Student: The target is a bacterial plasmid stabilization protein, with this sequence: MTIIKDVYFMNRLYIILRYIARDKKSASKKFENELNQKIKALIDSPYKYRASYYFESNEYRDLIYHGYTIIYKVQSDKILVLDIFKWQEK

The starting binder is an antibody Fv, with heavy (HC) and light (LC) chains each numbered sequentially: VH: EVQLVESGGGLVQPGRSLKLSCLASGSPISSLAVKWIRQAPGKGLEWVASILAGSDTTYYADTVKGRFTISRDNARNTLYLQMTSLRSEDTALYYCAAKKVIDRNVTLAFWGPGTVVTVSS VL: EIVLTQSPTTMAASPGEKVTLNCLASSSVSDITWYQQKSGASPKLWIYGTSKLASGVPNRFSGSGSGTSYSLAISSMEAEDVATYYCLHKDENYRYTFGAGTKLELK

Structure prediction before any mutation:
Amino acid sequence: MTIIKDVYFMNRLYIILRYIARDKKSASKKFENELNQKIKALIDSPYKYRASYYFESNEYRDLIYHGYTIIYKVQSDKILVLDIFKWQEK
Amino acid sequence: EVQLVESGGGLVQPGRSLKLSCLASGSPISSLAVKWIRQAPGKGLEWVASILAGSDTTYYADTVKGRFTISRDNARNTLYLQMTSLRSEDTALYYCAAKKVIDRNVTLAFWGPGTVVTVSS
Amino acid sequence: EIVLTQSPTTMAASPGEKVTLNCLASSSVSDITWYQQKSGASPKLWIYGTSKLASGVPNRFSGSGSGTSYSLAISSMEAEDVATYYCLHKDENYRYTFGAGTKLELK
Repeated sequence: MTIIKDVYFMNRLYIILRYIARDKKSASKKFENELNQKIKALIDSPYKYRASYYFESNEYRDLIYHGYTIIYKVQSDKILVLDIFKWQEK
Repeated sequence: EVQLVESGGGLVQPGRSLKLSCLASGSPISSLAVKWIRQAPGKGLEWVASILAGSDTTYYADTVKGRFTISRDNARNTLYLQMTSLRSEDTALYYCAAKKVIDRNVTLAFWGPGTVVTVSS
Repeated sequence: EIVLTQSPTTMAASPGEKVTLNCLASSSVSDITWYQQKSGASPKLWIYGTSKLASGVPNRFSGSGSGTSYSLAISSMEAEDVATYYCLHKDENYRYTFGAGTKLELK
């Protein structure tokens, strides 16, 4: 099972990381590292996080990290990381 | 285009059972998040039950919990509502409604014409 | 748990008038959907995400609001807008709550 990060997720993550880095570069790096570790851990527990509020489907999951929502889809051979946004922003 | 057609409505006495069906076409029902919504004569819309796409997880309105069962048969492309211990308050037009799972920002966009259930003594 | 209170229950408007329909939630919600239902027809998705028009909805319609107070507005009433309008909230357990509806009539 592999993790594939969608280009849309990567672009929005980049914007978030730059925003954090304007305040404190070490916090941005910590955010990135911790988020990457949580995403890697999905390989061992793909259904750890709840079914997505947005898709109303068991295959789509919402990972919550420091007020951010990461949407990912579980497939038989891969995990697709689709998006990241502040969970209070729809 | 997704189309939904309900059936199985009718006139039944209080305390009896009835099973509604909703046939989906234009898309596999496995690709839809599907629900039952009802509307009593001259009244508003009331959500009845939901079944989560890709699982057997179900949710019910308090007014029907313990009496109604929502289920889905992917091979027949059909959603069901098994109703038991029917009451006069269950008299309504029953709609099958859906959204495409992939359309994350949209709510119930596809509705059938409904099937009438009348519970009368 | 969330109760949606729609006001007014019935409203009449002349062609060209501005119309505003209200939906009040019993506690703060993040989003409201609106449905249009014409007599004898199934509901149609009208506005979703509070302010986004569904496909085929005329630009004279708009949605707005936040917290507990939401509205649907028509900038210029037309005869084809005669319908009952329902607001909807979806909770985190996919439970759907509808308001009782506002019946919009032509004056």

Where does it sit?

Tutor: Mainly on the target's loop from Arg50 to Glu59, with strand residues Tyr60, Ile71 and Asp83 alongside. Target Glu56 forms salt bridges with HC Lys35 and LC Lys90. Every structure here is modeled, and every binding outcome is a prediction from those models.

Student: The first trial is HC Arg104→Tyr, in CDR-H3. The arginine lies against target Tyr54, Phe55 and Ile71, pairing with Asp83 but approaching the like-charged Arg12. Is this a predicted improvement or regression?

Tutor: A regression. Tyrosine keeps Tyr54 and Phe55 and hydrogen-bonds to target Lys90, which probably fails to repay losing both Asp83 and Ile71. The starting design remains the current lead.

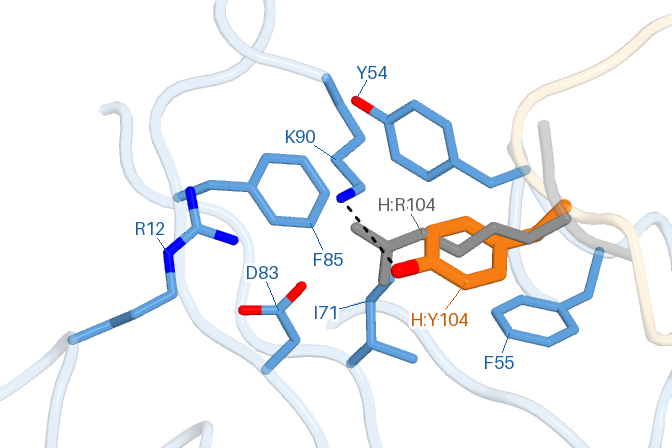
HC Arg104→Tyr near target Tyr54, Phe55, Asp83 and Lys90, with the old side chain gray, the new one orange and target residues blue. These views use one predicted model apiece and draw its polar contacts as dashes; only those that persist from model to model count as bonds in the text.

Student: LC Asp91→Ser changes a CDR-L3 residue that only grazes target Tyr53. What is the predicted consequence?

Tutor: Unaltered binding, so the swap is dropped. Serine is just as peripheral, and although LC Tyr94 loses some contacts, the acid seems to contribute little.

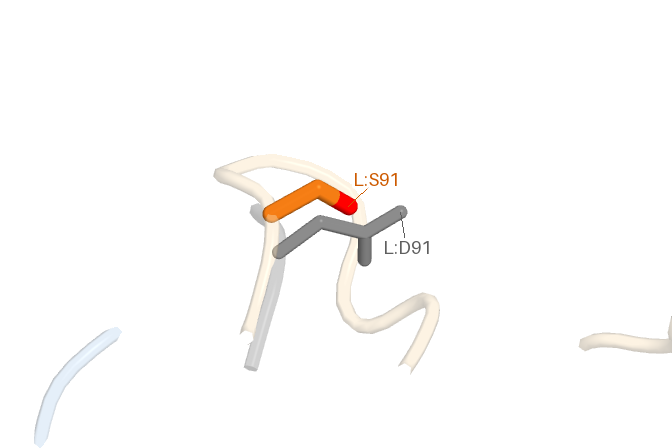
LC Asp91→Ser, with no target residue close enough to draw.

Student: In CDR-H2, HC Ala53 rests on target Ser57 and makes backbone hydrogen bonds with Glu56 and Asn58. Does HC Ala53→His improve predicted affinity?

Tutor: Yes, and this becomes the current lead. Histidine keeps the Asn58 bond, hydrogen-bonds to Ser57 and reaches Glu59. Its polar ring apparently suits this polar stretch well enough to outweigh some lost contacts, including the Glu56 backbone bond.

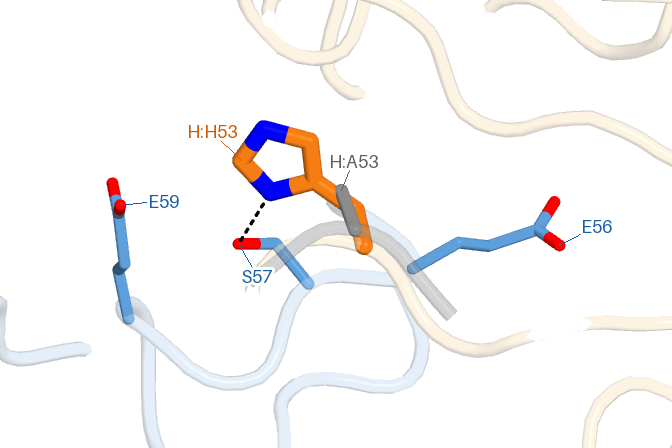
HC Ala53→His beside target Glu56, Ser57 and Glu59.

Student: LC Ser30, in CDR-L1, now touches target Trp87. Is LC Ser30→Val expected to hold the target more firmly?

Tutor: No, just as firmly. Valine touches the same tryptophan, and its extra hydrophobic surface seems to add little. Serine stays.

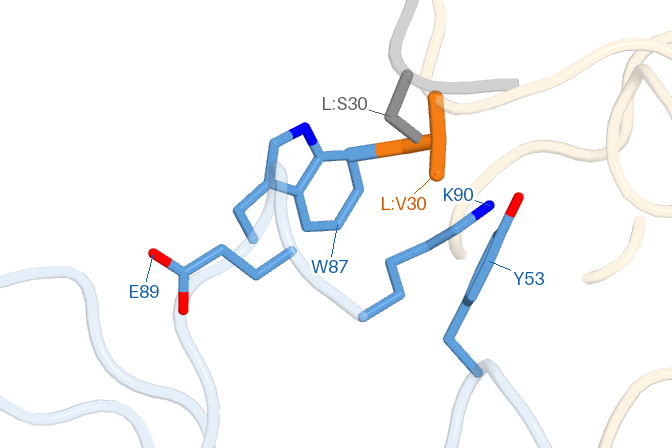
LC Ser30→Val near target Tyr53, Trp87, Glu89 and Lys90.

Student: LC Tyr96→Phe removes a CDR-L3 hydroxyl that hydrogen-bonds to target Glu56. Do the predictions show an improvement or a regression?

Tutor: Neither; it performs on par and is set aside. Phenylalanine hardly meets Glu56, but HC Thr107 now hydrogen-bonds to that glutamate, plausibly standing in for the hydroxyl.

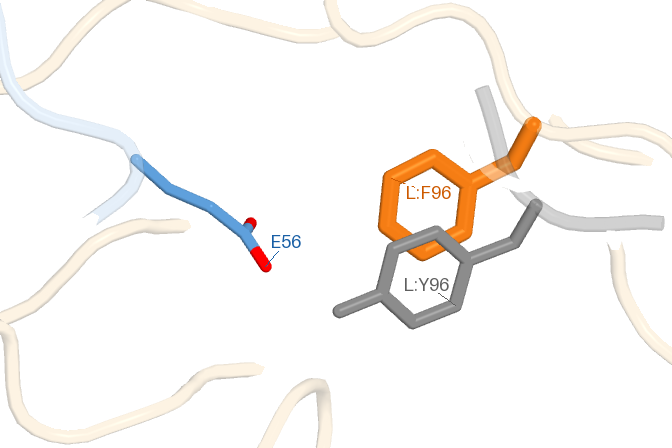
LC Tyr96→Phe beside target Glu56.

Student: Take LC Glu92→Tyr + LC Tyr96→Phe. Glu92, also in CDR-L3, skims target Arg50 and Tyr53, while Tyr96 bonds to Glu56. How does computed binding respond?

Tutor: It is enhanced, and both swaps enter the current lead. Tyr92 lies against Arg50 and Tyr53, and HC Thr107 again takes up Glu56. Since Phe96 alone is neutral, the added packing at 92 is the likelier cause, though Tyr92 is not tested without it.

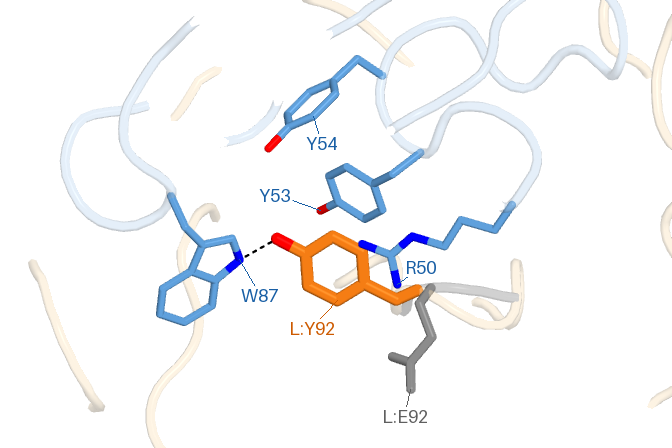
LC Glu92→Tyr near target Arg50, Tyr53, Tyr54 and Trp87.

Student: HC Val101, in CDR-H3, nestles against target Tyr60. Does HC Val101→Tyr raise predicted affinity?

Tutor: No, it drops sharply, so valine stays. Tyrosine touches Ser57 as well as Tyr60, but HC Lys99 loses its hydrogen bond to the target's Phe55 backbone and HC Leu52 leaves Ala51. The ring may be too bulky, displacing its neighbors.

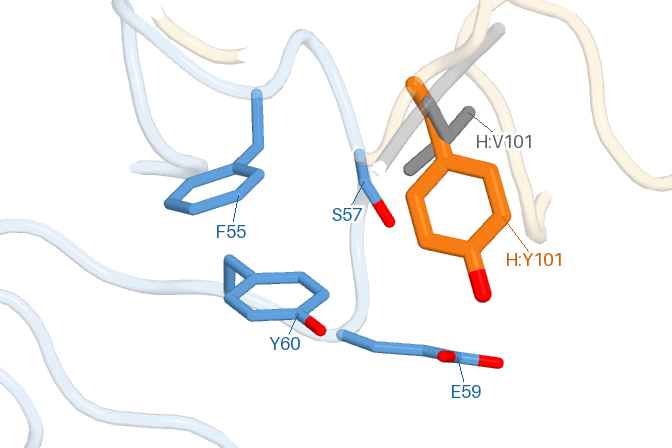
HC Val101→Tyr among target Phe55, Ser57, Glu59 and Tyr60.

Student: What about HC Ser55→Glu + LC Asp91→Lys? The CDR-H2 serine contacts target Asn58, and the aspartate brushes Tyr53. Is the modeled grip firmer?

Tutor: No, far weaker, and the pair is discarded. The variant cannot be placed on the target with confidence, so there are no new contacts to interpret. Both swaps add length and change charge, and either or both could be responsible.

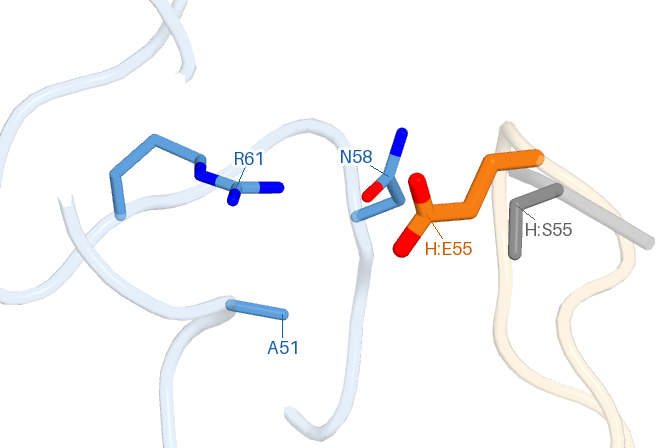
HC Ser55→Glu, laid onto the earlier design's pose, near target Ala51, Asn58 and Arg61.

Student: LC Tyr92→Asp replaces the ring lying against target Arg50 and Tyr53. Is that an improvement or a regression in the predictions?

Tutor: A regression, so tyrosine stays. Aspartate scarcely reaches either residue. An acid near an arginine looks attractive, but no salt bridge forms, and the lost packing probably explains the decline.

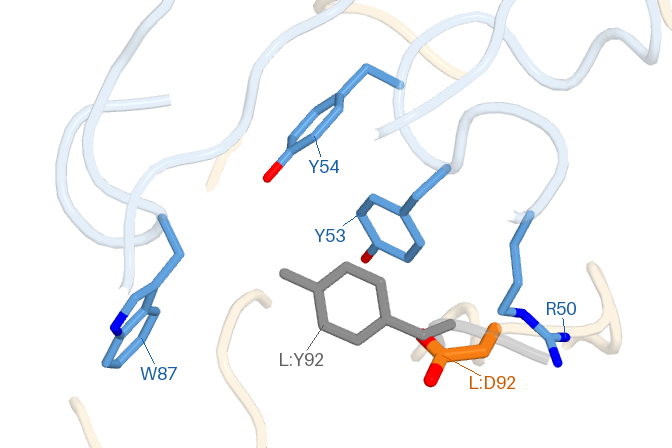
LC Tyr92→Asp near target Arg50, Tyr53, Tyr54 and Trp87.

Student: LC Tyr94, in CDR-L3, leans on target Ala51 and hydrogen-bonds to its backbone. Summarise the predicted effect of LC Tyr94→Gly.

Tutor: Binding is unaltered, and the swap is not kept. Glycine makes no lasting contact, while LC Tyr92 gains a hydrogen bond and packing with target Asp62. Either that compensates, or Tyr94 contributes little overall.

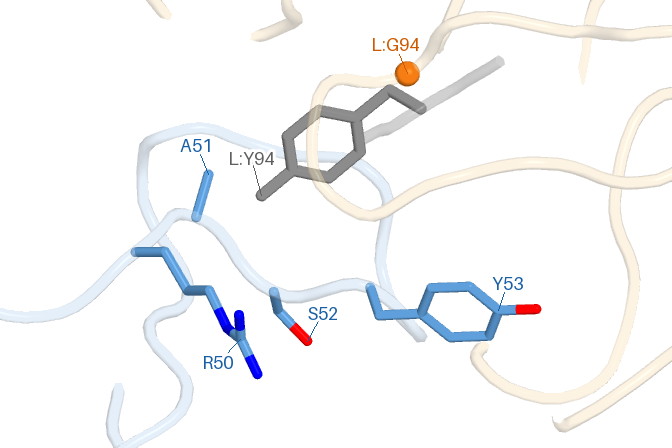
LC Tyr94→Gly near target Arg50, Ala51, Ser52 and Tyr53.

Student: In the current lead, HC Arg104 contacts target Tyr54 and Phe55 and pairs with Asp83. Does HC Arg104→Phe improve computed affinity?

Tutor: No, it holds steady, and arginine stays. Phenylalanine gives up the salt bridge but meets Tyr54, Phe55, Ile71 and Phe85, while HC Asn105 gains a backbone bond with Tyr54. Broader hydrophobic packing can apparently replace the charge pair. The tyrosine tried earlier reaches neither Ile71 nor Phe85, perhaps because its hydroxyl favors a more polar spot.

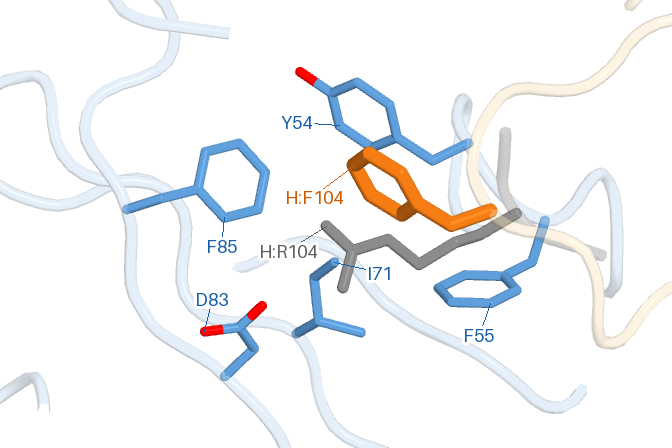
HC Arg104→Phe among target Tyr54, Phe55, Ile71, Asp83 and Phe85.

Student: HC Lys99, in CDR-H3, hydrogen-bonds to the target's Phe55 backbone and lies along Glu56. Is HC Lys99→Tyr predicted to bind more firmly?

Tutor: No, much less firmly, so lysine stays. Tyrosine touches Phe55 and Glu56 but bonds to the Tyr54 backbone instead, and HC Leu52 loses Ala51, Ser57 and Asn58. A rigid, neutral ring probably fits poorly where a slim, positive side chain sits beside the glutamate.

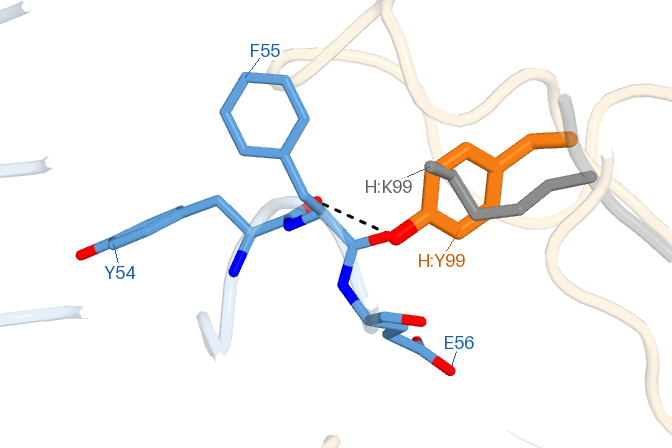
HC Lys99→Tyr beside target Tyr54, Phe55 and Glu56.

Student: LC Tyr94→Leu replaces the tyrosine that touches and hydrogen-bonds to target Ala51. Is this a predicted improvement or regression?

Tutor: An improvement, and it becomes the current lead. Leucine leaves Ala51 and settles against Tyr53 and Glu56. As glycine brings no gain, the benefit likely comes from this new packing rather than simply from removing the ring.

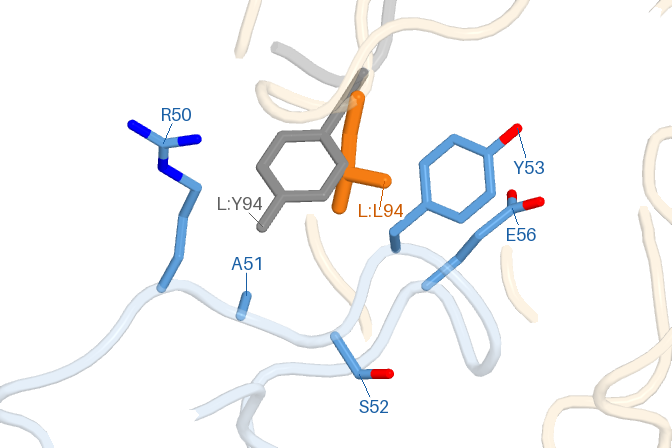
LC Tyr94→Leu near target Ala51, Ser52, Tyr53 and Glu56.

Student: HC Arg104 still spans target Tyr54, Phe55 and Asp83. What does HC Arg104→Asn do to modeled binding?

Tutor: It reduces it greatly and is rejected. No reliable pose emerges, so the reason is uncertain. Short, neutral asparagine presumably offers neither arginine's salt bridge nor phenylalanine's hydrophobic coverage.

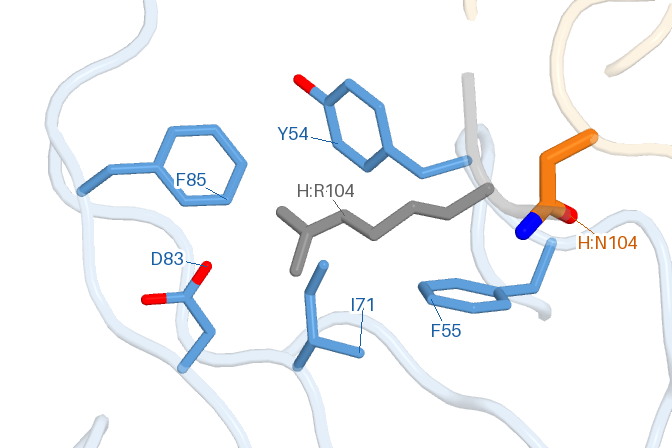
HC Arg104→Asn near target Tyr54, Phe55, Ile71, Asp83 and Phe85.

Student: LC Tyr92 now rests on target Tyr53. Does LC Tyr92→Ile increase predicted affinity?

Tutor: No, it is steady, and tyrosine is retained. Isoleucine rests on Arg50 instead. Taken with the glutamate and aspartate variants, this suggests that the position needs nonpolar bulk, which need not be aromatic.

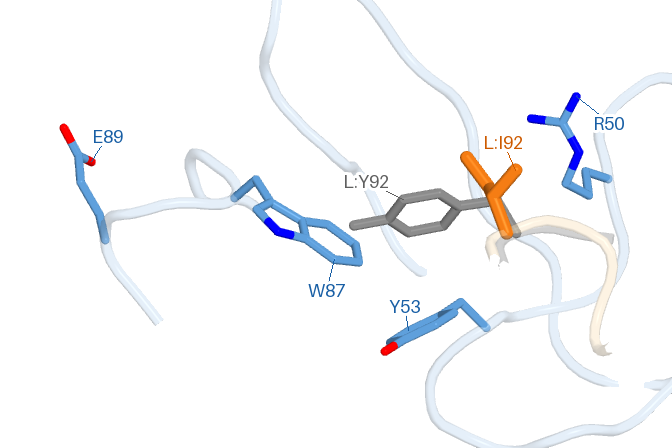
LC Tyr92→Ile near target Arg50, Tyr53, Trp87 and Glu89.

Student: HC Lys99→Arg keeps the charge of the lysine that bonds to the target's Phe55 backbone and flanks Glu56. Is the expected hold firmer?

Tutor: No, it is weaker, so lysine remains. Arginine gains a salt bridge with Glu56, but its backbone partner becomes Tyr54, and HC Arg104 loses its packing on that residue. Tyrosine at 99 makes the same switch of partner, so lysine's exact fit seems to matter beyond its charge.

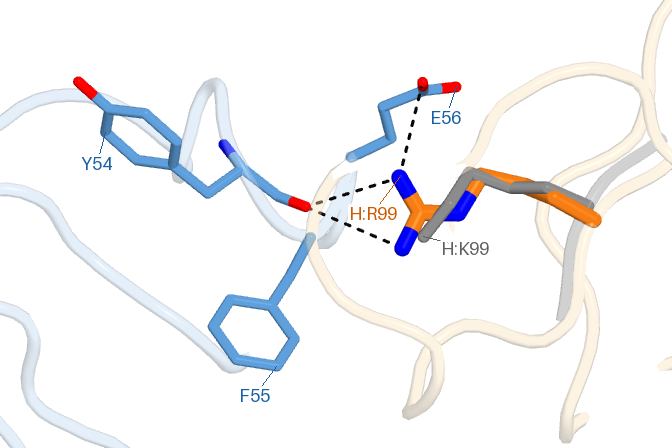
HC Lys99→Arg beside target Tyr54, Phe55 and Glu56.

Student: LC Phe96 makes only glancing contact with target Glu56. Is LC Phe96→Arg an improvement or a regression in predicted binding?

Tutor: A regression, and phenylalanine stays. Arginine forms a salt bridge with Glu56, but HC Thr107 loses its bond to that residue and HC Lys99 loses its bond to target Phe55. With lysines already surrounding the glutamate, another cation probably disrupts more than it adds.

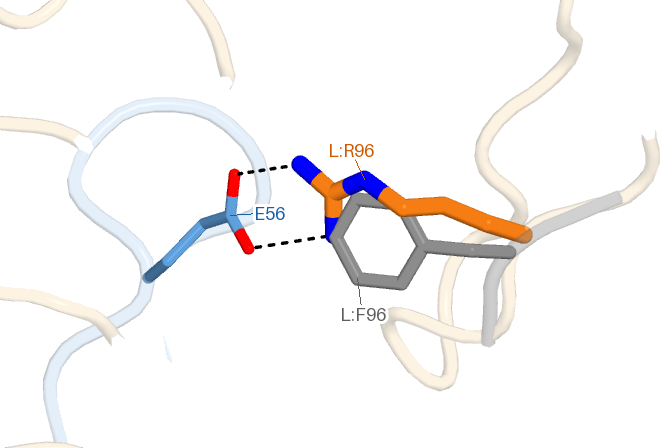
LC Phe96→Arg beside target Glu56.

Student: Which design comes out best overall?

Tutor: The one carrying HC Ala53→His + LC Glu92→Tyr + LC Tyr94→Leu + LC Tyr96→Phe. It is predicted to bind far better than the start, with a confidently modeled interface. Its sequence is: VH: EVQLVESGGGLVQPGRSLKLSCLASGSPISSLAVKWIRQAPGKGLEWVASILHGSDTTYYADTVKGRFTISRDNARNTLYLQMTSLRSEDTALYYCAAKKVIDRNVTLAFWGPGTVVTVSS VL: EIVLTQSPTTMAASPGEKVTLNCLASSSVSDITWYQQKSGASPKLWIYGTSKLASGVPNRFSGSGSGTSYSLAISSMEAEDVATYYCLHKDYNLRFTFGAGTKLELK

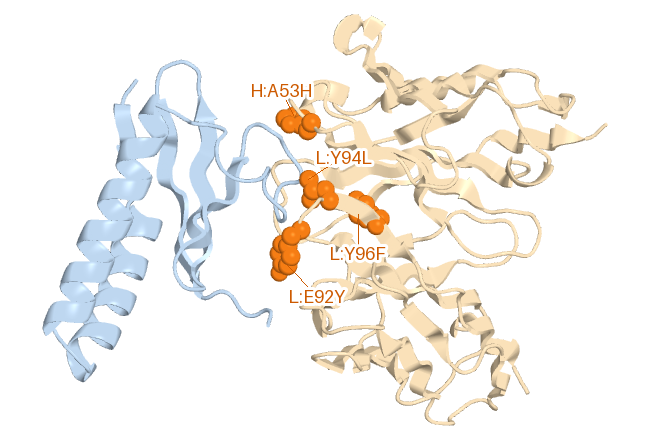
The whole final complex, with the target pale blue, the binder pale orange and the side chains that differ from the start as orange spheres.

Student: So what does this target want from a binder?

Tutor: The predictions favor preserving the network around target Glu56: salt bridges from HC Lys35 and LC Lys90, a hydrogen bond from HC Thr107, and HC Lys99 bonded to the neighboring Phe55 backbone. Beside it, they favor histidine at HC 53 for target Ser57 to Glu59, and compact valine at HC 101 for Tyr60. HC 104 does best with arginine, which reaches Asp83, or phenylalanine, which covers the hydrophobic patch. Around target Arg50 and Tyr53, they favor tyrosine or isoleucine at LC 92 and leucine at LC 94, while LC 96 accepts tyrosine or phenylalanine.

They disfavor tyrosine at HC 99, 101 or 104, asparagine at HC 104, acids at LC 92, and HC Glu55 combined with LC Lys91. They also disfavor arginine at HC 99 or LC 96, where a new salt bridge to Glu56 comes at the expense of existing contacts.